Substitutions in a minibinder against a winged helix protein

The target is the conserved virulence factor B-like winged helix domain-containing protein, or possibly one domain of it: MTLQQKILSHFATYDNFNPDDVVEVFGVSKTHAKSTLSRLKKKGKIEMESWGIWRVVEPQLHLTVVERKKEILEEQFELLARLNEQSDDPREIEDRIKLMIRLANQF

The starting design is a 90-residue minibinder: SLSAPLQIVKNKFNQGKAEKAYDLLFNAVFFGKEPVDFEDPEVYDLTSSVLSKAPKEDLKEFRDAAVETLDTKSKSYKKLKKLIDAALAQ

Predicted starting complex, target first:
């Protein structure tokens, strides 16, 4: 993977990041990190939220299969929890708890 | 005349903080809201001074970012390219 692809994939799950985060995660020089960010900005793949603070545009496009699987499983776990809060059927509650335990084992 | 960001670059350079001056120059050129005008003699001279003190590795990254992100047909870019090439030739 290129450094551009690594930045997009890694920081897709972050609210924001800065050039020093790129240096820390990937061990590249600050000028190399910033040069790479200028290219990503030119392509519209990152945007500046405030001076020196970046965000990945459309982060879902850059998640790895593992990261996307984790995100989906966490959403399903939370959905099952919400459905159990609204249920008074002990069998439905038990069945969903079993599914939630199986999901949690995948985290 | 120098914009506020470039005046800060000049101040750091004159304090002997060449690495910081380079870092701030990079920000002004590539992340600033307004294009830097290298046809302005004060901008040209400041940029020449800052780039002449930068490591060659940094200069190569600066060159690559300029080629890929700036308007390479502008007179301003052609002035910048001359400065980058001169600094790399040292």
């Amino acid at each position: 993977m290129t450094l551009q692809q690594k930045i997009l994939s890694h920081f897709a799950t972050y609210d924001n990041f800065n050039p020093d985060d790129v240096v820390e995660v990937f061990g590249v020089s600050k000028t190399h990190a910033k040069s790479t960010l200028s290219r990503l900005k030119k392509k519209g793949k990152i945007e500046m939220e405030s001076w020196g603070i970046w965000r990945v545009v459309e982060p879902q496009l850059h998640l790895t299969v593992v990261e996307r699987k984790k995100e989906i499983l966490e959403e399903q776990f939370e959905l099952l929890a919400r459905l159990n809060e609204q249920s008074d059927d002990p069998r439905e509650i038990e069945d969903r708890i079993k599914l939630m335990i199986r999901l949690a084992n995948q985290f | 005349s120098l914009s506020a960001p470039l005046q800060i670059v000049k101040n750091k350079f004159n304090q002997g903080k060449a690495e910081k001056a380079y870092d701030l120059l990079f920000n002004a050129v590539f992340f600033g809201k307004e294009p830097v005008d290298f046809e302005d003699p004060e901008v040209y001279d400041l940029t020449s001074s800052v780039l002449s003190k930068a490591p060659k590795e940094d200069l190569k990254e600066f060159r690559d970012a300029a080629v890929e992100t700036l308007d390479t047909k502008s007179k301003s870019y052609k002035k910048l390219k001359k400065l980058i090439d001169a600094a790399l030739a040292q």

The site centers on a helical stretch of the target from Lys30 to Lys42, rich in basic side chains, together with Trp51 in a loop and Met48 and Trp54 in strands. From helix 2 of the starting binder, Tyr22, Asp23, Phe26, Asn27 and Phe31 cover a strip running from target Thr31 past Lys34 to the tryptophans. From binder helix 4, Asp58, Glu61, Ala65, Glu68 and Thr69 follow the target helix from Thr31 to Arg39.

Every gain, loss and neutral result here, like every structure, is a computational estimate rather than a measurement.

1. The first round makes p.Tyr22Phe in binder helix 2, and the variant is predicted to bind far better than the start. Tyr22 hydrogen-bonds to target Thr31, whereas Phe22, lacking the hydroxyl, rests against it. Thr31 also gains a contact with binder Phe26 and a hydrogen bond from binder Asp58. Threonine has both a methyl and a hydroxyl, and this arrangement may give each a suitable partner. The variant becomes the best design so far.

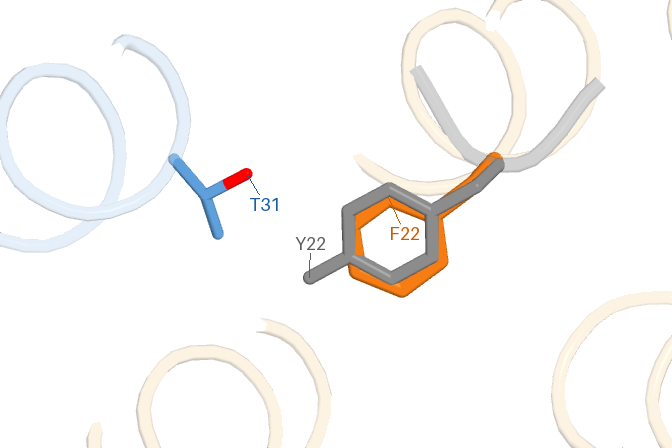
The substitution p.Tyr22Phe beside target Thr31, with the old side chain in gray, the new one in orange and the target in blue. These views use one predicted model apiece and draw its polar contacts as dashes; the text counts only contacts that most of the models share.

2. The pair p.Leu2Ser + p.Glu68Asp is computed to be favorable relative to the best design so far, and both are carried forward. Binder position 2 lies in a loop and has no lasting contact with the target in either form. In helix 4, Asp68 keeps the packing and salt bridge that Glu68 makes with target Arg39. The shorter acid might lose less freedom on pairing, but the contacts do not explain the gain, and neither substitution is tested alone.

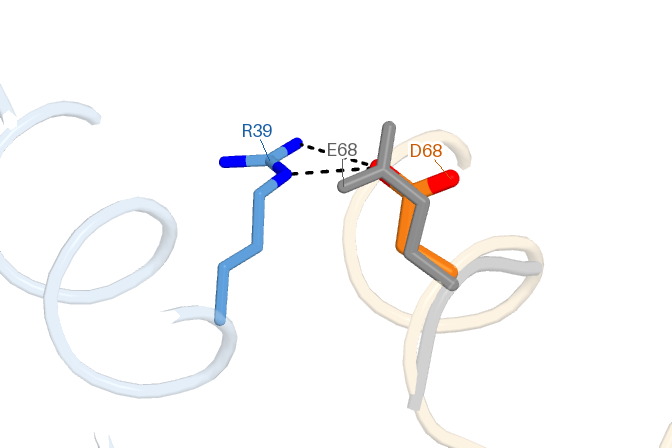
The substitution p.Glu68Asp with target Arg39.

3. With p.Glu61His in helix 4, the design is predicted to bind better, and the substitution is kept. Like the glutamate, His61 lies against target Thr31 and His32, but the earlier hydrogen bonds to His32 and Ser35 give way to a backbone hydrogen bond with Ser35. Elsewhere, binder Phe31 picks up a contact with target Met48. The compact ring may fit this spot well enough to outweigh the lost bonds.

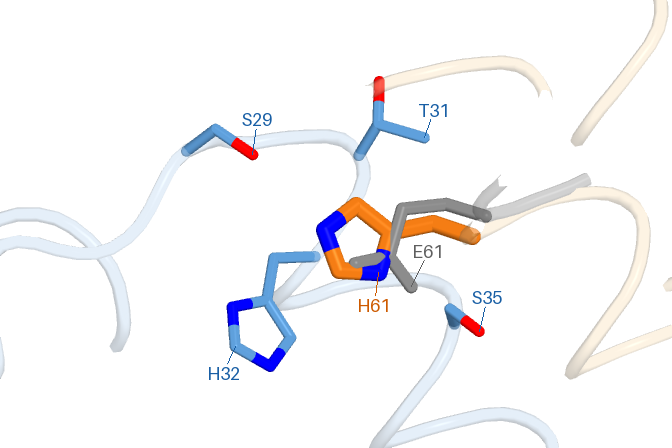
The substitution p.Glu61His among target Ser29, Thr31, His32 and Ser35.

4. This round combines p.Ser2Leu + p.Asn27Asp and is computed to be favorable, giving a new best design so far. The restored Leu2 still makes no stable target contact. In helix 2, Asp27 turns a hydrogen bond with target Lys34 into a salt bridge and stays against Trp51. Binder Asp23 gains a salt bridge to target Lys30 while losing its backbone hydrogen bond to Lys34. Extra negative charge near these lysines is a plausible cause, though it is not isolated.

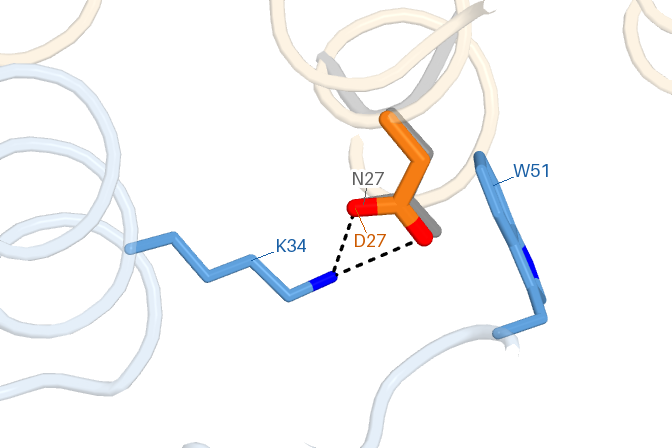
The substitution p.Asn27Asp with target Lys34 and Trp51.

5. The variant p.Asp27Met + p.Phe31Tyr, both in helix 2, is predicted to bind far worse and is dropped. It cannot be placed reliably on the target, so only the old contacts guide us. Methionine cannot replace the salt bridge to target Lys34, and tyrosine brings a hydroxyl to a ring that lies among target Leu37, Trp51 and Trp54. Either could be responsible.

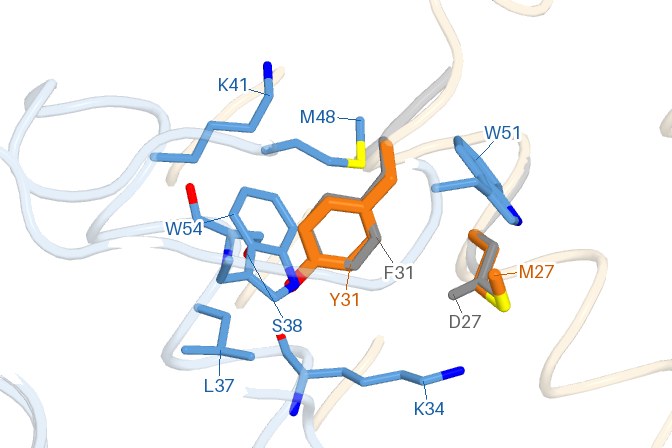
The variant p.Asp27Met + p.Phe31Tyr laid onto the earlier design's pose, near target Lys34, Leu37, Trp51 and Trp54.

6. In helix 4, p.Ala65Tyr is computed to be strongly unfavorable, so alanine stays. Ala65 sits against target Ser35, while the tyrosine variant yields no trustworthy bound arrangement. Where a methyl group already reaches the target, there is probably too little room for an aromatic ring.

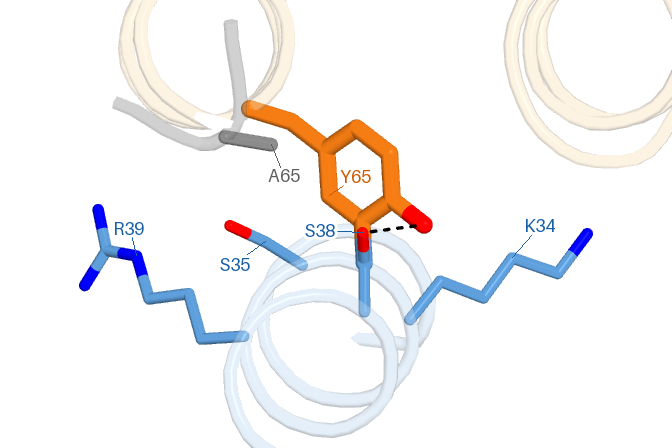
The substitution p.Ala65Tyr with target Lys34, Ser35, Ser38 and Arg39.

7. Making p.Phe26Gln + p.Thr69Asp gives a design predicted to bind far worse, and neither is retained. In the best design so far, Phe26 of helix 2 covers target Thr31, Lys34 and Ser35, and Thr69 of helix 4 meets target Ser38, Arg39 and Lys42. The variant's binding geometry is uncertain. An acid near arginine and lysine looks reasonable, but lost packing at either position may outweigh any attraction.

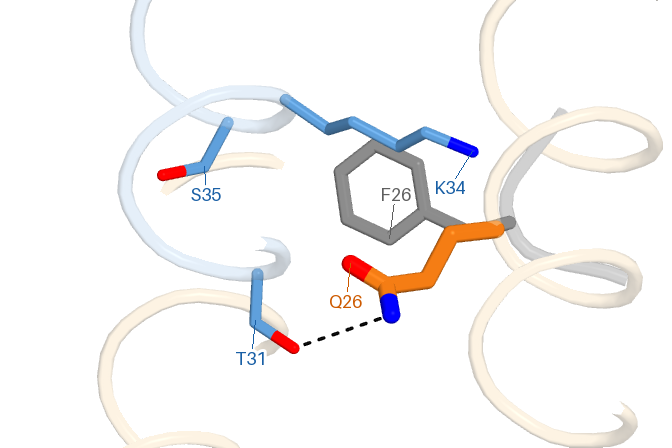
The substitution p.Phe26Gln with target Thr31, Lys34 and Ser35.

8. The single substitution p.Phe31Leu is computed to be highly unfavorable and is set aside. Phe31 spans target Lys34, Leu37, Ser38, Lys41, Trp51 and Trp54. Leucine no longer reaches Lys41 or Trp51, and binder Asp27 loses touch with Trp51 too. Hydrophobic character alone seems insufficient on a patch that accommodates a broad, flat ring.

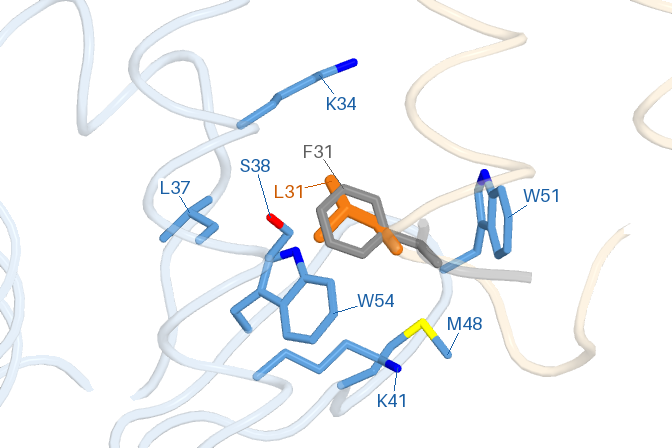
The substitution p.Phe31Leu amid target residues including Leu37, Lys41, Trp51 and Trp54.

9. With p.Glu57Gln + p.Ala65Gln, both in helix 4, the binder is predicted to bind far worse, and the best design so far stands. No dependable model of the complex emerges. Glu57 has no persistent target contact, whereas Ala65 meets target Ser35, so crowding at position 65 is the likelier cause, in line with round 6. Removing a negative charge could also matter against this basic site.

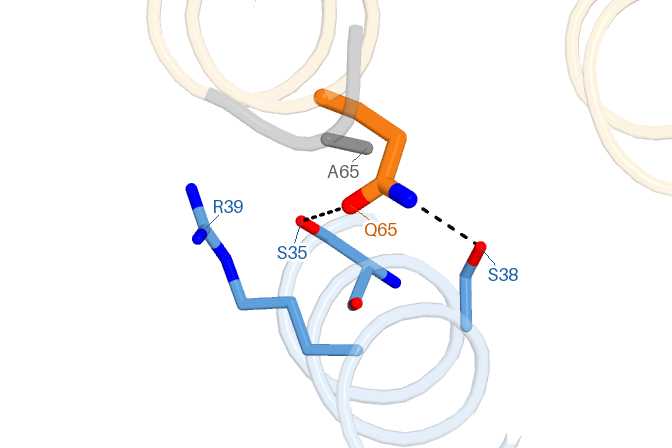
The substitution p.Ala65Gln with target Ser35, Ser38 and Arg39.

10. Next, p.Asp27Trp is computed to be unfavorable by a large margin and is not kept. The tryptophan touches target Lys34, Trp51 and Gly52 but cannot form the aspartate's salt bridge. Binder Asp23 also loses its salt bridge to target Lys30, and binder Phe31 its contact with Lys34. The added bulk apparently disturbs its neighbors without making up for the missing charge.

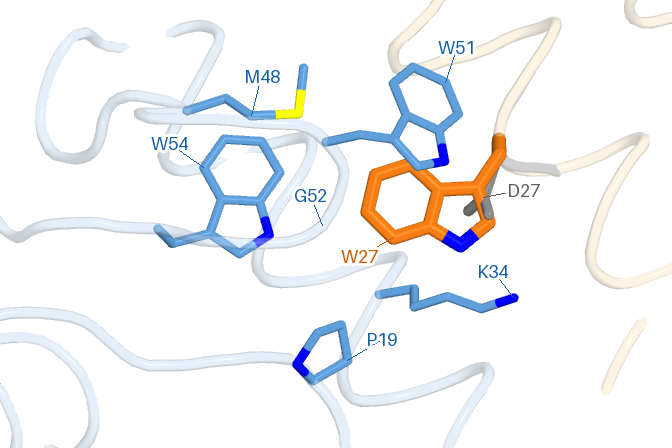
The substitution p.Asp27Trp near target Lys34, Trp51, Gly52 and Trp54.

11. The combination p.Phe22His + p.Phe62Ile is predicted to bind about as well as the best design so far, which remains in place. His22 only grazes target Thr31, and binder Phe26 loses its contact with that residue. In helix 4, however, Ile62 settles against Thr31, which Phe62 hardly reaches. A loss on one helix may be offset on the other, although the separate effects are unknown.

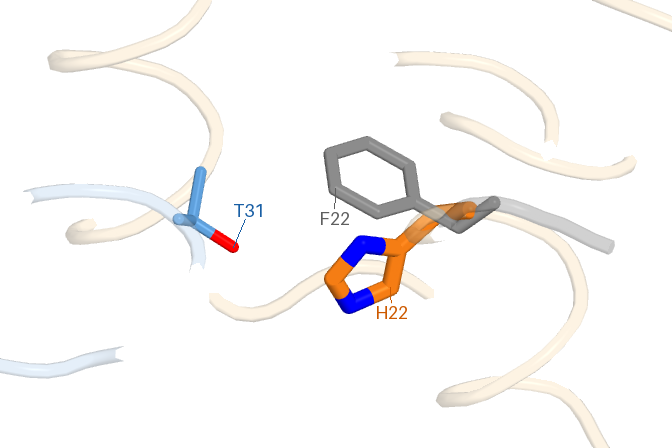
The substitution p.Phe22His beside target Thr31.

12. Introducing p.Phe26Gly is computed to be strongly unfavorable, and Phe26 is retained. Glycine keeps none of the ring's steady contacts with target Thr31, Lys34 and Ser35. Binder Phe30 now meets target Ser38, but the salt bridge from binder Asp23 to target Lys30 disappears. The likely cost is a gap in the interface, perhaps compounded by glycine's tendency to destabilize helices.

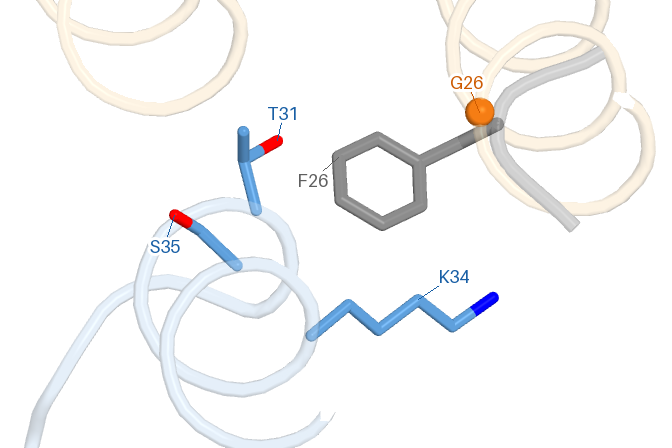
The substitution p.Phe26Gly with target Thr31, Lys34 and Ser35.

13. The p.Phe31Met variant is predicted to bind worse and is discarded. Methionine holds on to target Trp51 and Trp54 but gives up Lys34, Leu37, Ser38 and Lys41. Binder Asp23 regains a backbone hydrogen bond to target Lys34 and loses its salt bridge to Lys30. A slender, flexible chain seems unable to cover the tryptophans and the target helix at once.

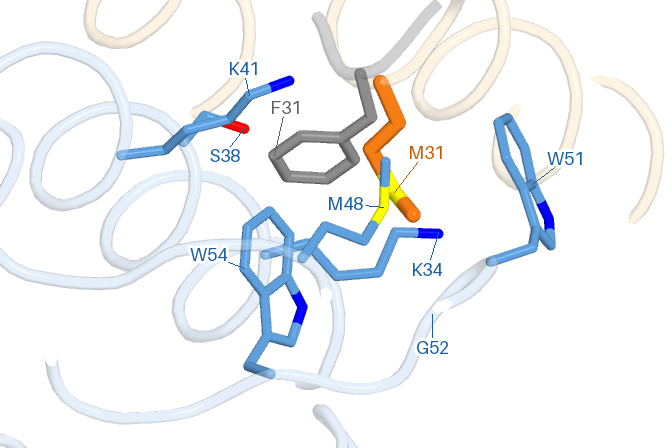
The substitution p.Phe31Met near target Lys34, Ser38, Lys41, Trp51 and Trp54.

14. In helix 2, p.Asp23Arg is computed to be very unfavorable, so aspartate stays. Asp23 forms salt bridges with target Lys30 and Lys34, and the arginine variant has no reliable placement on the target. Reversing the charge probably replaces attraction with repulsion.

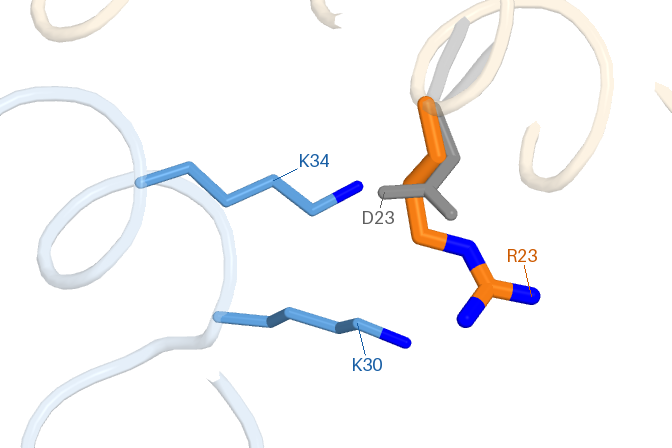
The p.Asp23Arg variant laid onto the earlier design's pose, with target Lys30 and Lys34.

15. A design carrying p.Phe26Arg + p.Asp58Arg is predicted to bind far worse and goes no further. Its position on the target is unresolved. The substitutions remove both the ring at position 26 and the helix 4 acid that hydrogen-bonds to target Thr31, while adding positive charge opposite a basic surface. Any of these effects could contribute.

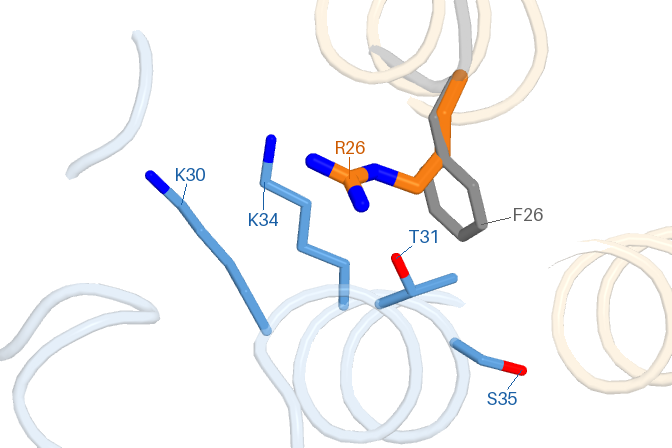
The substitution p.Phe26Arg, with the variant laid onto the earlier design's pose, beside target Lys30, Thr31, Lys34 and Ser35.

16. The substitution p.Phe31Ile is computed to be unfavorable and is not adopted. Like methionine, isoleucine contacts only target Trp51 and Trp54, and binder Asp23 recovers its backbone hydrogen bond to target Lys34. Leucine, methionine and isoleucine all cover less of the patch than phenylalanine, which may explain their losses. The contacts do not show why leucine fares worst.

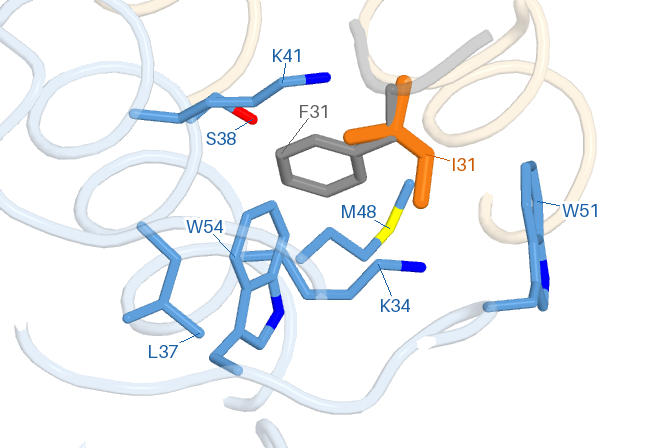
The substitution p.Phe31Ile near target Lys34, Leu37, Trp51 and Trp54.

17. With p.Phe22Leu + p.His61Gln, the design is predicted to bind worse, leaving the best design so far unchanged. Leu22 makes no steady contact with target Thr31. Gln61 keeps the histidine's contacts and adds packing and a further hydrogen bond at target Ser35. The loss at position 22 may dominate, but round 3 suggests that more hydrogen bonding at position 61 need not help, so either substitution could be at fault.

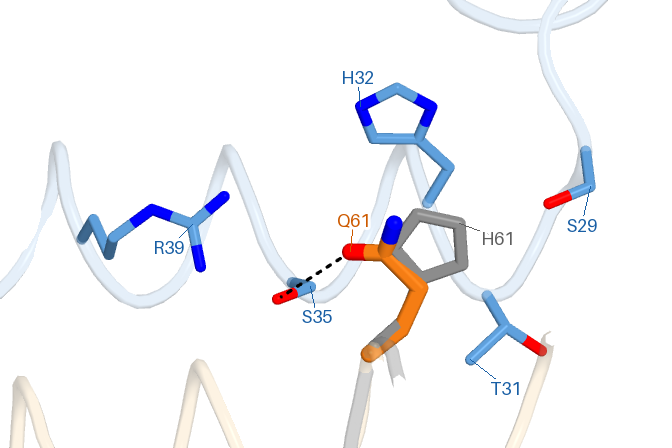
The substitution p.His61Gln with target Ser29, Thr31, His32, Ser35 and Arg39.

The best design overall is that of round 4. It differs from the start by p.Tyr22Phe + p.Asn27Asp + p.Glu61His + p.Glu68Asp and is predicted to bind far better.

Its sequence is: SLSAPLQIVKNKFNQGKAEKAFDLLFDAVFFGKEPVDFEDPEVYDLTSSVLSKAPKEDLKHFRDAAVDTLDTKSKSYKKLKKLIDAALAQ

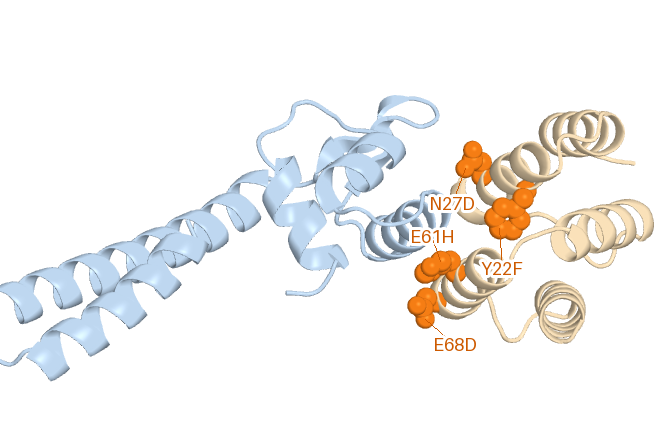
The whole final complex, with the target in pale blue, the binder in pale orange and the side chains that differ from the start as orange spheres.

For this target, the predictions favor a binder whose helix 2 combines aromatic rings with acids. Phe31 spans the target helix and the Trp51 and Trp54 patch, and Phe26 covers target Thr31, Lys34 and Ser35. At binder position 22, phenylalanine is preferred to tyrosine, although histidine is tolerated in combination with Ile62. Binder Asp23 pairs with target Lys30 and Lys34, and Asp27 with Lys34.

On helix 4, they favor histidine over glutamate at position 61 and a small residue, alanine, at position 65 opposite target Ser35. The best design also places Asp58 at target Thr31, Asp68 at Arg39 and Thr69 near Ser38, Arg39 and Lys42, though none of these binder positions is varied alone. The changes computed to be unfavorable point to what to avoid: bulk at position 65, loss of the ring at 26 or 31, a large neutral residue in place of Asp27, and positive charge facing the target's lysines.